User: The target is a DUF968 domain-containing protein from an uncultured Caudovirales phage: MKLFPANMSYAQALRSGHLGKIEDRRYLDWVKTLPCCSCHAPADDPHHMWSRGYNGHGSRSPDYFAIPLCRACHDGLHRDVNAWESLHGPQIEHVALTLLRAICEEKLVTARRGG

The starting design is a 94-residue minibinder: SEEAREKAERFKLVLKYAFAPSPEERKKYYEKLEKYPEEELALYLALGLGIAKAGSKEEAKKLVRKFFKIMGVSAEEIEEYEDELIEEVKKAPQ

Structure prediction before any mutation:
């Protein structure tokens, strides 16, 4: 089973719109089941990583860059992202942990056949 | 292949970034990595964590193949680098 269309890298899939055009509600619902990545309390609404310009041209990050945060930590990150990252590490590292778990648990959908 | 070698070197650079012992060294490695797609860097970080948590060398090799396939490198192309990449993770301080 392929994670993306054949012969397309993860980065190419995102830039061509396969990942970014596809809202993946099932993935987000799964992220909600994970403990908060900073305090381990039950997660609330997923937080889409704020890119340091790599989502650039006004695009927000895809659903696959969402990380689990409880309400308090979610609000804290929104108030002061630099303080949050100083205390808990860069957002990209938490995205990496979530992606690792998703890949190991087969939560990332491969190339779709009709939908 | 040339692509496999290049991506293997990027993985090792990401590990140096992730395990840099000081903010100054972390900044230097980040500056070398910022030209690469953030999405690719996320996969390298995820793979490094997976190898570190793997319960066996065989489990780690399966992760290497899975992640590099996502990045467009076949299992055959990455085979000669598998042991090197796994050893690099094991050498990193945690």
């Amino acid at each position: 089973m392929k994670l993306f269309p054949a012969n397309m890298s993860y980065a190419q899939a995102l830039r061509s719109g396969h990942l970014g055009k596809i809202e993946d509600r099932r993935y987000l619902d799964w992220v909600k089941t994970l403990p908060c990545c900073s305090c381990h309390a039950p997660a609330d609404d997923p937080h889409h990583m704020w890119s340091r310009g790599y989502n650039g041209h006004g695009s927000r990050s895809p659903d696959y860059f969402a990380i689990p945060l409880c309400r308090a930590c979610h609000d804290g990150l929104h108030r002061d992202v630099n303080a949050w990252e100083s205390l808990h590490g860069p957002q990209i590292e938490h995205v990496a942990l979530t992606l690792l778990r998703a890949i190991c648990e087969e939560k990332l959908v491969t190339a779709r056949r009709g939908g | 292949s040339e692509e496999a070698r290049e991506k293997a070197e990027r993985f090792k650079l990401v590990l140096k970034y992730a395990f840099a012992p000081s903010p100054e060294e972390r900044k230097k490695y980040y500056e070398k990595l910022e030209k690469y797609p953030e999405e690719e860097l996320a996969l390298y970080l995820a793979l490094g964590l997976g190898i570190a948590k793997a319960g066996s060398k065989e489990e780690a090799k399966k992760l290497v193949r899975k992640f590099f396939k996502i990045m467009g490198v076949s299992a055959e192309e990455i085979e000669e680098y598998e042991d090197e990449l796994i050893e690099e993770v094991k050498k990193a301080p945690q």

How does it sit?

Model: All structures and outcomes here come from computer predictions, not measurements. The binder's third helix lies across target Ile92, Ala96, Leu97 and Leu100, reaches Tyr10, Leu14 and Phe65, and hydrogen-bonds to Ser51. Its fourth helix meets target Phe4, Tyr10, Leu100 and Ile103. Each trial compares a substitution in the binder with the reference, the best design so far.

User: Binder Arg26, in the second helix, has no lasting contact with the target. How does p.Arg26His affect the bound state?

Model: Its predicted stability is about the same, so the reference stands. The binder shifts position, but histidine finds no steady partner either, which probably explains the indifference.

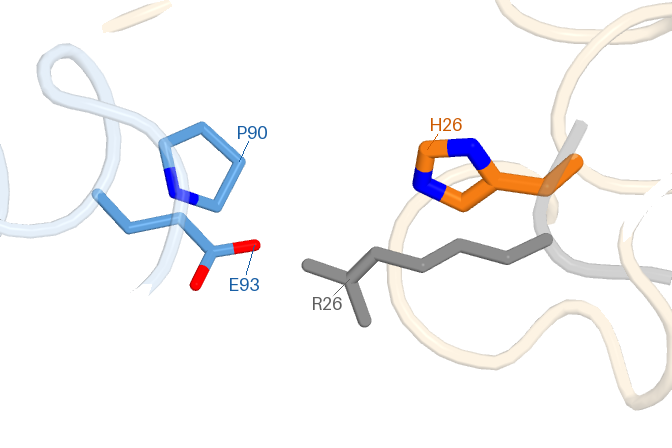
p.Arg26His near target Pro90 and Glu93, with the old side chain gray, the new one orange and target residues blue. Here and below, any dashes link polar atoms that lie close in one sampled model; a bond that most other predictions lack is treated as absent in the text.

User: Leu45, in the third helix, rests against target Ile92 and Ala96. Is the effect of p.Leu45Phe on affinity positive, negative or null?

Model: Roughly null in the prediction, and it is not kept. The binder moves, and the ring touches only Ile92, apparently preserving enough hydrophobic contact.

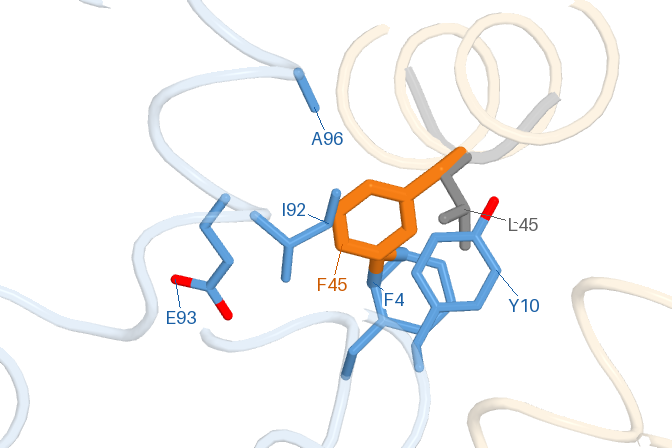
p.Leu45Phe with target Ile92 and Ala96, the old binder overlaid on the new pose.

User: Ile70, in the fourth helix, lies against target Phe4 and Tyr10. Does p.Ile70Asn favour binding or disfavour it?

Model: It is predicted to disfavour it. No reliable bound arrangement emerges. A polar amide is probably a poor replacement for a hydrocarbon beside these aromatic rings.

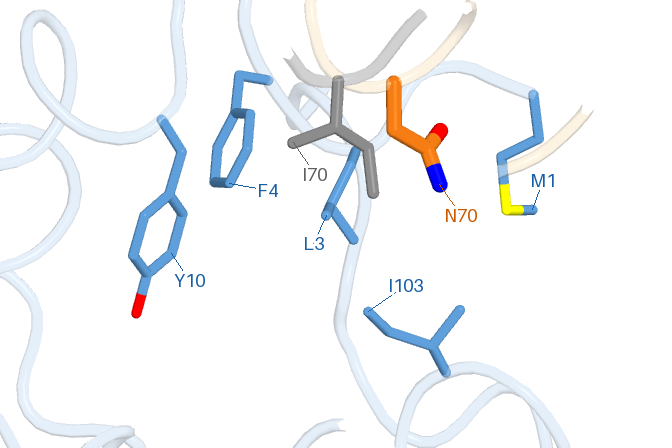
p.Ile70Asn overlaid on the earlier pose, with target Phe4 and Tyr10.

User: Ala46, in the third helix, sits against target Ala96 and Leu100. Is p.Ala46Leu a gain-of-binding variant?

Model: No, it loses predicted binding, and its placement becomes uncertain. The helices may approach too closely here to admit leucine.

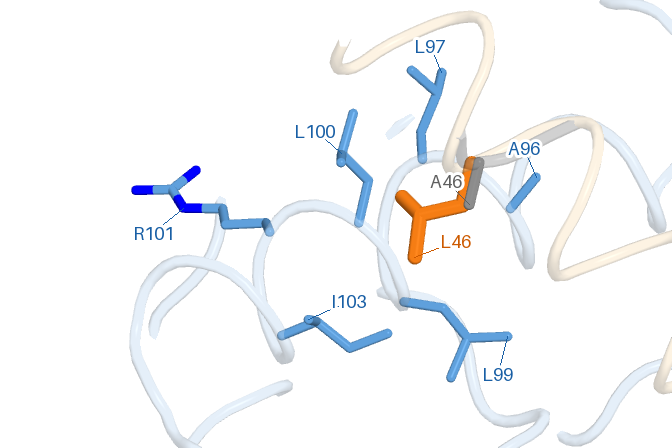
p.Ala46Leu overlaid on the earlier pose, with target Ala96 and Leu100.

User: Leu43, on the same helix, touches target Tyr10. What happens to binding with p.Leu43Phe?

Model: Predicted binding increases, and this becomes the reference. Phenylalanine keeps Tyr10 and adds target Leu14 and Ile103, while binder Ile70 and Met71 gain contacts with target Ala11 and Leu14, respectively. The ring seems to fill hydrophobic space that leucine left open.

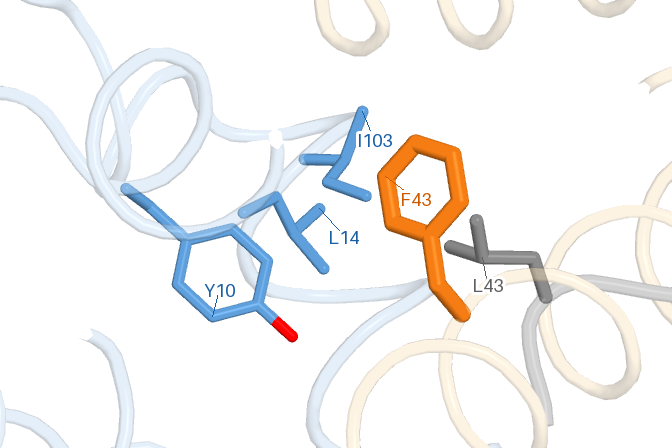
p.Leu43Phe with target Tyr10, Leu14 and Ile103.

User: Leu49, further along, now meets target Ala96 and Leu97. What does p.Leu49Tyr do to the bound state?

Model: The modelled complex is stabilised, so Tyr49 joins the reference. Its partners are unchanged. A broad ring may cover them better, though the contacts alone don't explain the gain.

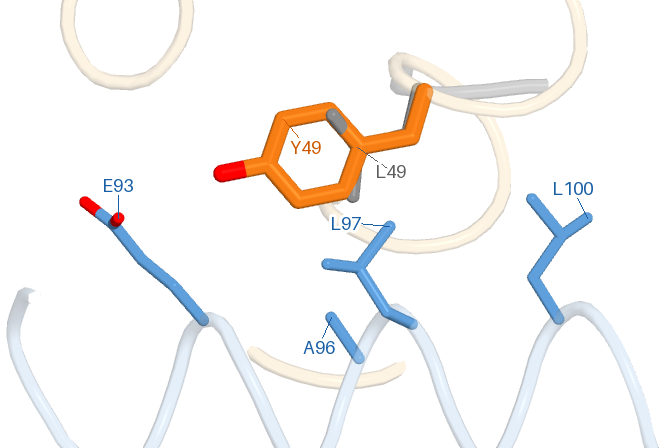
p.Leu49Tyr with target Glu93, Ala96, Leu97 and Leu100.

User: Ala46 still faces target Ala96 and Leu100. What is the effect of p.Ala46Trp on affinity?

Model: Strongly negative, by prediction. The binder has no convincing placement, as might be expected if the largest side chain were forced into a methyl-sized space.

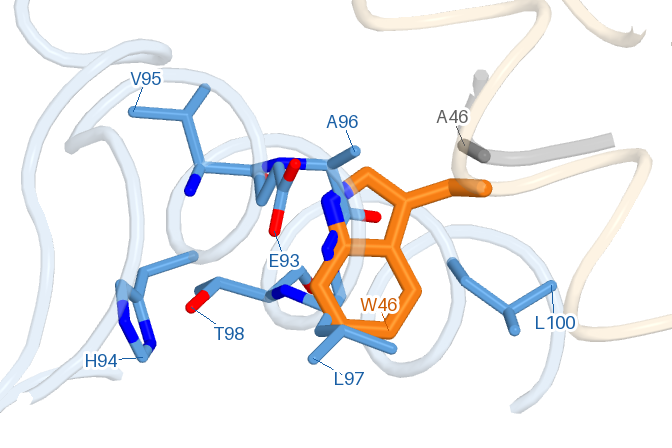
p.Ala46Trp overlaid on the earlier pose, with target Ala96, Leu97 and Leu100.

User: Glu34, in the second helix, only grazes target Arg52. Does p.Glu34Met favour binding?

Model: It favours predicted binding and is carried forward. Methionine settles against Arg52. Arginine offers a hydrocarbon stem and a flat face as well as charge, which may suit a flexible nonpolar neighbour.

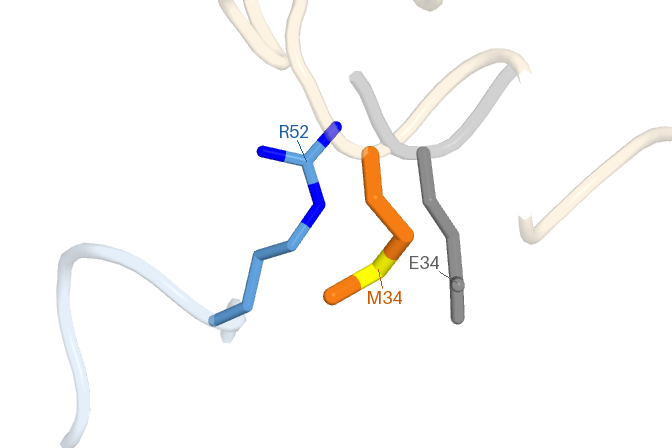
p.Glu34Met with target Arg52.

User: Does p.Ala46Thr, at the alanine against target Ala96 and Leu100, count as a gain-of-binding variant?

Model: No, the computed loss is large. Threonine keeps both partners, adds target Leu99 and hydrogen-bonds to the Ala96 backbone, but binder Leu41 loses target Ile92. Even this modest branch may wedge the helices apart, so extra contacts need not mean a better fit.

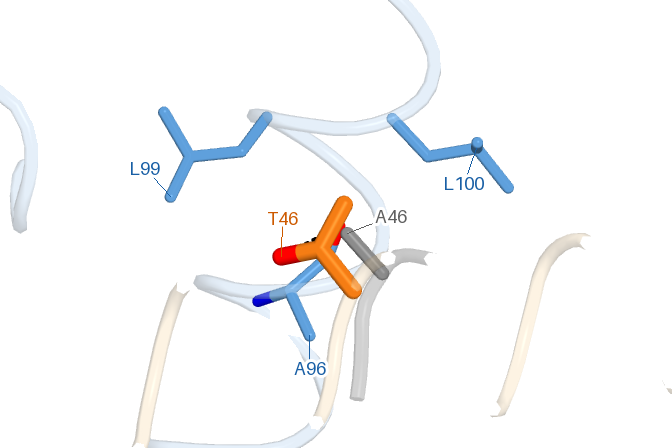
p.Ala46Thr with target Ala96, Leu99 and Leu100.

User: With Met34 in place and Ala46 on the same partners, what happens if p.Ala46Trp is introduced?

Model: Predicted binding falls sharply again, with no dependable pose. The substitution at 34 presumably does nothing to make room here.

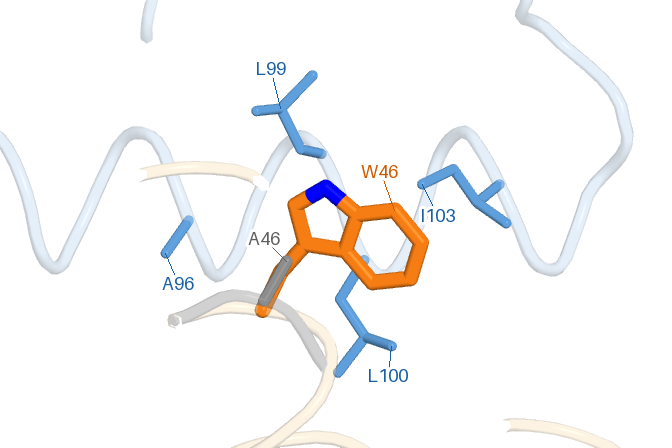
p.Ala46Trp overlaid on the earlier pose, with target Ala96, Leu99, Leu100 and Ile103.

User: Glu39, early in the third helix, touches target Leu19 and Phe65 and hydrogen-bonds to target Tyr54. How does the bound state respond to p.Glu39Arg?

Model: It is greatly destabilised in the prediction. The binder shifts, and arginine merely brushes target Leu19, Ile22 and Phe65. Binder Glu38 loses target Ser51, and the binder's Tyr36 backbone loses its hydrogen bond to target Arg52. A longer, positive side chain probably unsettles the hold on this arginine-bearing loop.

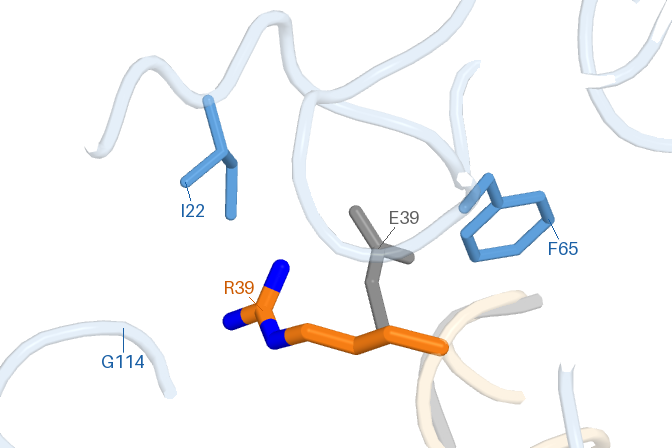
p.Glu39Arg with target Ile22 and Phe65, the old binder overlaid on the new pose.

User: Ala42, one turn along, contacts target Ile92. Is p.Ala42Phe positive, negative or null for affinity?

Model: The predicted effect is very negative. The ring retains Ile92 and reaches target Met49 and Phe65, but the binder is displaced. Its Leu41 leaves Ile92, and its Tyr36 backbone releases target Arg52. The bulk seems to fit only at its neighbours' expense.

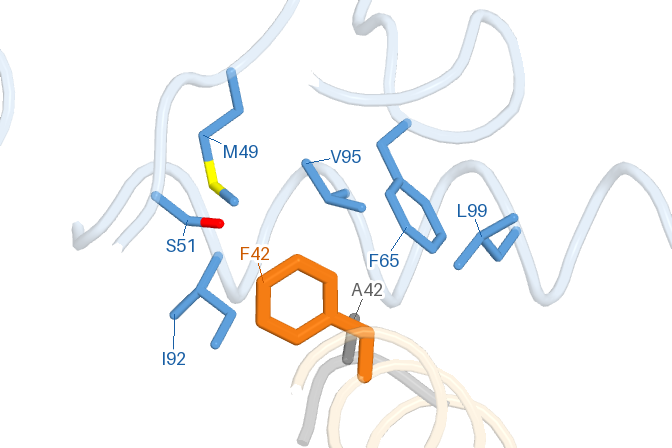
p.Ala42Phe with target Met49, Phe65 and Ile92.

User: Leu45 now touches only target Ile92. Is binding favoured or disfavoured by p.Leu45Tyr?

Model: Heavily disfavoured, as modelled. Tyrosine adds target Glu93 and Ala96, yet binder Leu41 and Ala42 lose Ile92, and binder Ile70 loses target Ala11. Phenylalanine was tolerated earlier, so a ring alone is an incomplete explanation. The hydroxyl or the changed reference may matter.

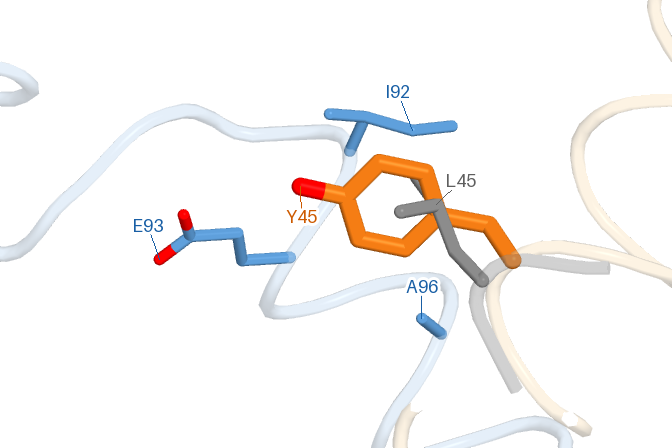
p.Leu45Tyr with target Ile92, Glu93 and Ala96.

User: Lys7, in the first helix, makes no consistent target contact. Should p.Lys7Ala be considered a gain-of-binding variant?

Model: Yes, it gains predicted binding and enters the reference. Alanine also stays clear of the target, though binder Ala46 picks up target Leu99. Any benefit is presumably indirect, perhaps through alanine's preference for helices, and the contacts leave the cause open.

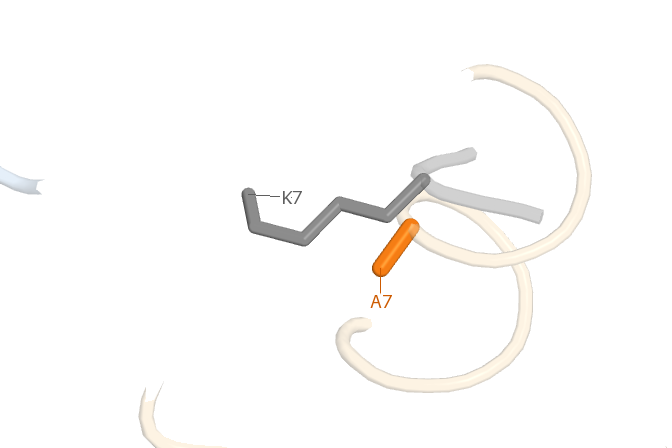
p.Lys7Ala, with no target residue near enough to draw.

User: Ile70 now meets target Tyr10, Ala11 and Ile103, and its backbone hydrogen-bonds to target Arg15. What becomes of binding with p.Ile70Phe?

Model: Predicted binding decreases. The ring keeps Ile103 but gives up the other partners for target Leu108 and Thr110. Binder Tyr30 loses its hydrogen bond to target Arg52, although the binder's Met34 backbone gains one and its Leu45 reaches target Ala96. Taken with asparagine, this suggests that position 70 needs both isoleucine's hydrophobicity and its compact shape.

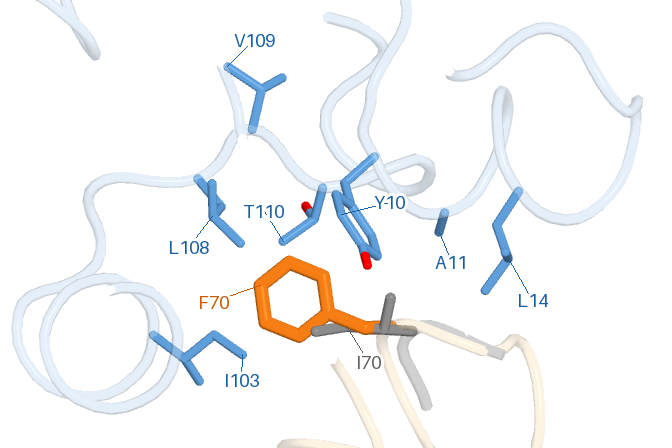
p.Ile70Phe with target Tyr10, Ala11, Ile103, Leu108 and Thr110.

User: Ala46 now nestles among target Ala96, Leu99 and Leu100. How would you characterise the impact of p.Ala46Phe on the bound state?

Model: It is predicted to be severely destabilised, and no trustworthy arrangement is found. Leucine, threonine, tryptophan and phenylalanine differ in chemistry but all exceed alanine in size, pointing to crowding.

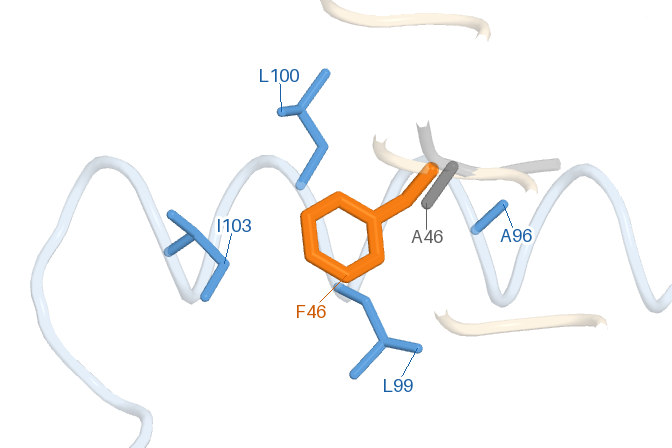
p.Ala46Phe overlaid on the earlier pose, with target Ala96, Leu99 and Leu100.

User: Glu38, in the third helix, hydrogen-bonds to target Ser51 and the Arg52 backbone, and lies against both residues plus target Phe65 and Ile92. Which way does p.Glu38Ala move affinity?

Model: Steeply downward, in the prediction. Alanine only skims Phe65. Binder Tyr30 and Tyr36 lose their bonds to Arg52, and binder Ala46 loses target Leu99, although binder Glu39 gains target Leu14. The carboxylate probably anchors the target loop, which a methyl group cannot do.

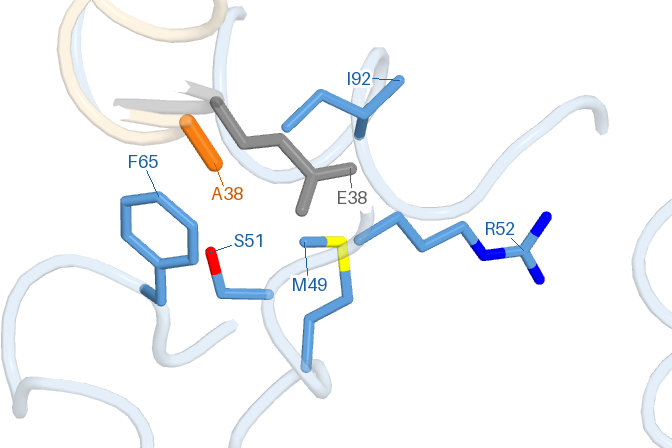
p.Glu38Ala with target Ser51, Arg52, Phe65 and Ile92.

User: Lys53, late in the third helix, makes glancing contact with target Leu100. Does p.Lys53Arg favour binding or disfavour it?

Model: Neither, the prediction suggests, so lysine stays. Arginine lightly touches target Leu97 and Leu100. Exchanging long, positive side chains at the rim probably changes little.

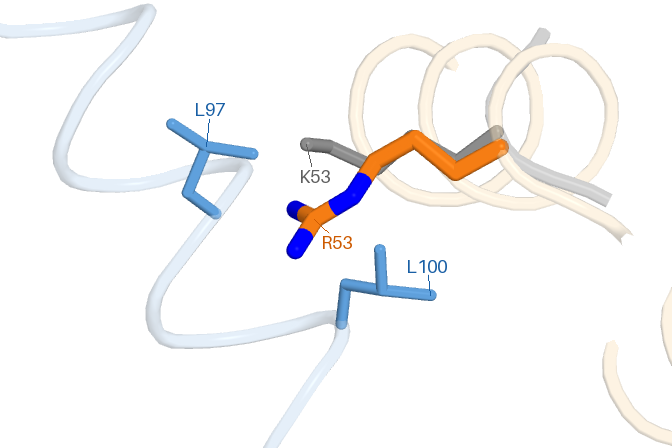
p.Lys53Arg with target Leu97 and Leu100.

User: Tyr30, in the second helix, hydrogen-bonds to target Arg52. Is p.Tyr30Lys a gain-of-binding variant?

Model: No, computed binding weakens. Lysine finds no lasting partner. Binder Glu38 loses its packing against target Ser51 and Ile92, and binder Leu41 also leaves Ile92, while binder Glu39 gains contact with target Tyr54. Tyrosine's hydroxyl can accept a hydrogen bond from arginine, whereas charged lysine cannot and may repel it.

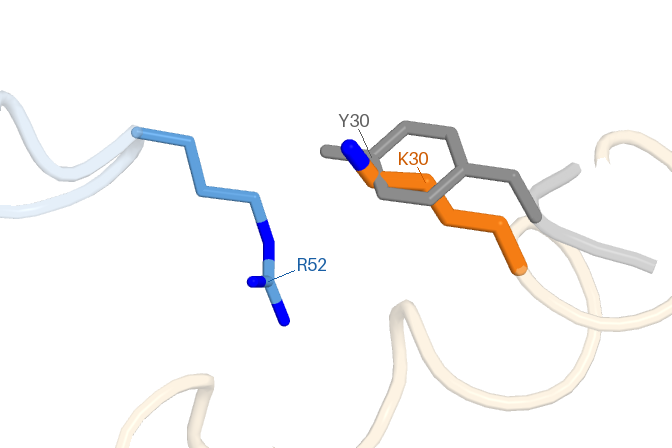
p.Tyr30Lys with target Arg52.

User: Which design is best overall?

Model: The one carrying p.Lys7Ala + p.Glu34Met + p.Leu43Phe + p.Leu49Tyr: SEEAREAAERFKLVLKYAFAPSPEERKKYYEKLMKYPEEELAFYLALGYGIAKAGSKEEAKKLVRKFFKIMGVSAEEIEEYEDELIEEVKKAPQ

It is predicted to bind far better than the start, with a confidently modelled interface.

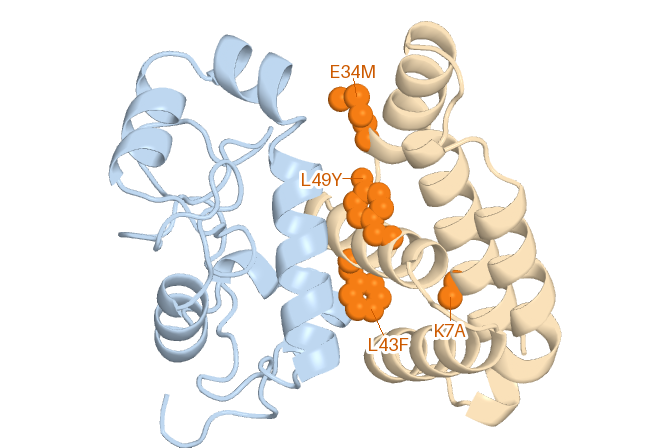
The final complex, with the target pale blue, the binder pale orange and side chains differing from the start as orange spheres.

User: What does this target want from a binder?

Model: The predictions favour a close hydrophobic fit beside a polar anchor. Binder Leu41, Ala42 and Leu45 cover target Ile92, and binder Ala46 fits against target Ala96, Leu99 and Leu100. Aromatic rings are favoured at 43, facing target Tyr10, Leu14 and Ile103, and at 49, facing target Glu93, Ala96 and Leu97. From the binder's fourth helix, Phe67, Ile70 and Met71 extend the nonpolar surface, while Lys66 forms a salt bridge with target Glu106.

The target's Ser51–Arg52 loop is best served by hydrogen-bond acceptors: binder Glu38, Tyr30 and the Tyr36 backbone, with Glu39 alongside. Met34 and Ala7 are also favoured, though neither is among the final design's firm contacts.

The predictions argue against enlarging the binder's Ala42 or Ala46, removing the carboxylate at 38, placing positive charge at 30 or 39, using tyrosine at 45, and trading Ile70 for a polar or aromatic side chain.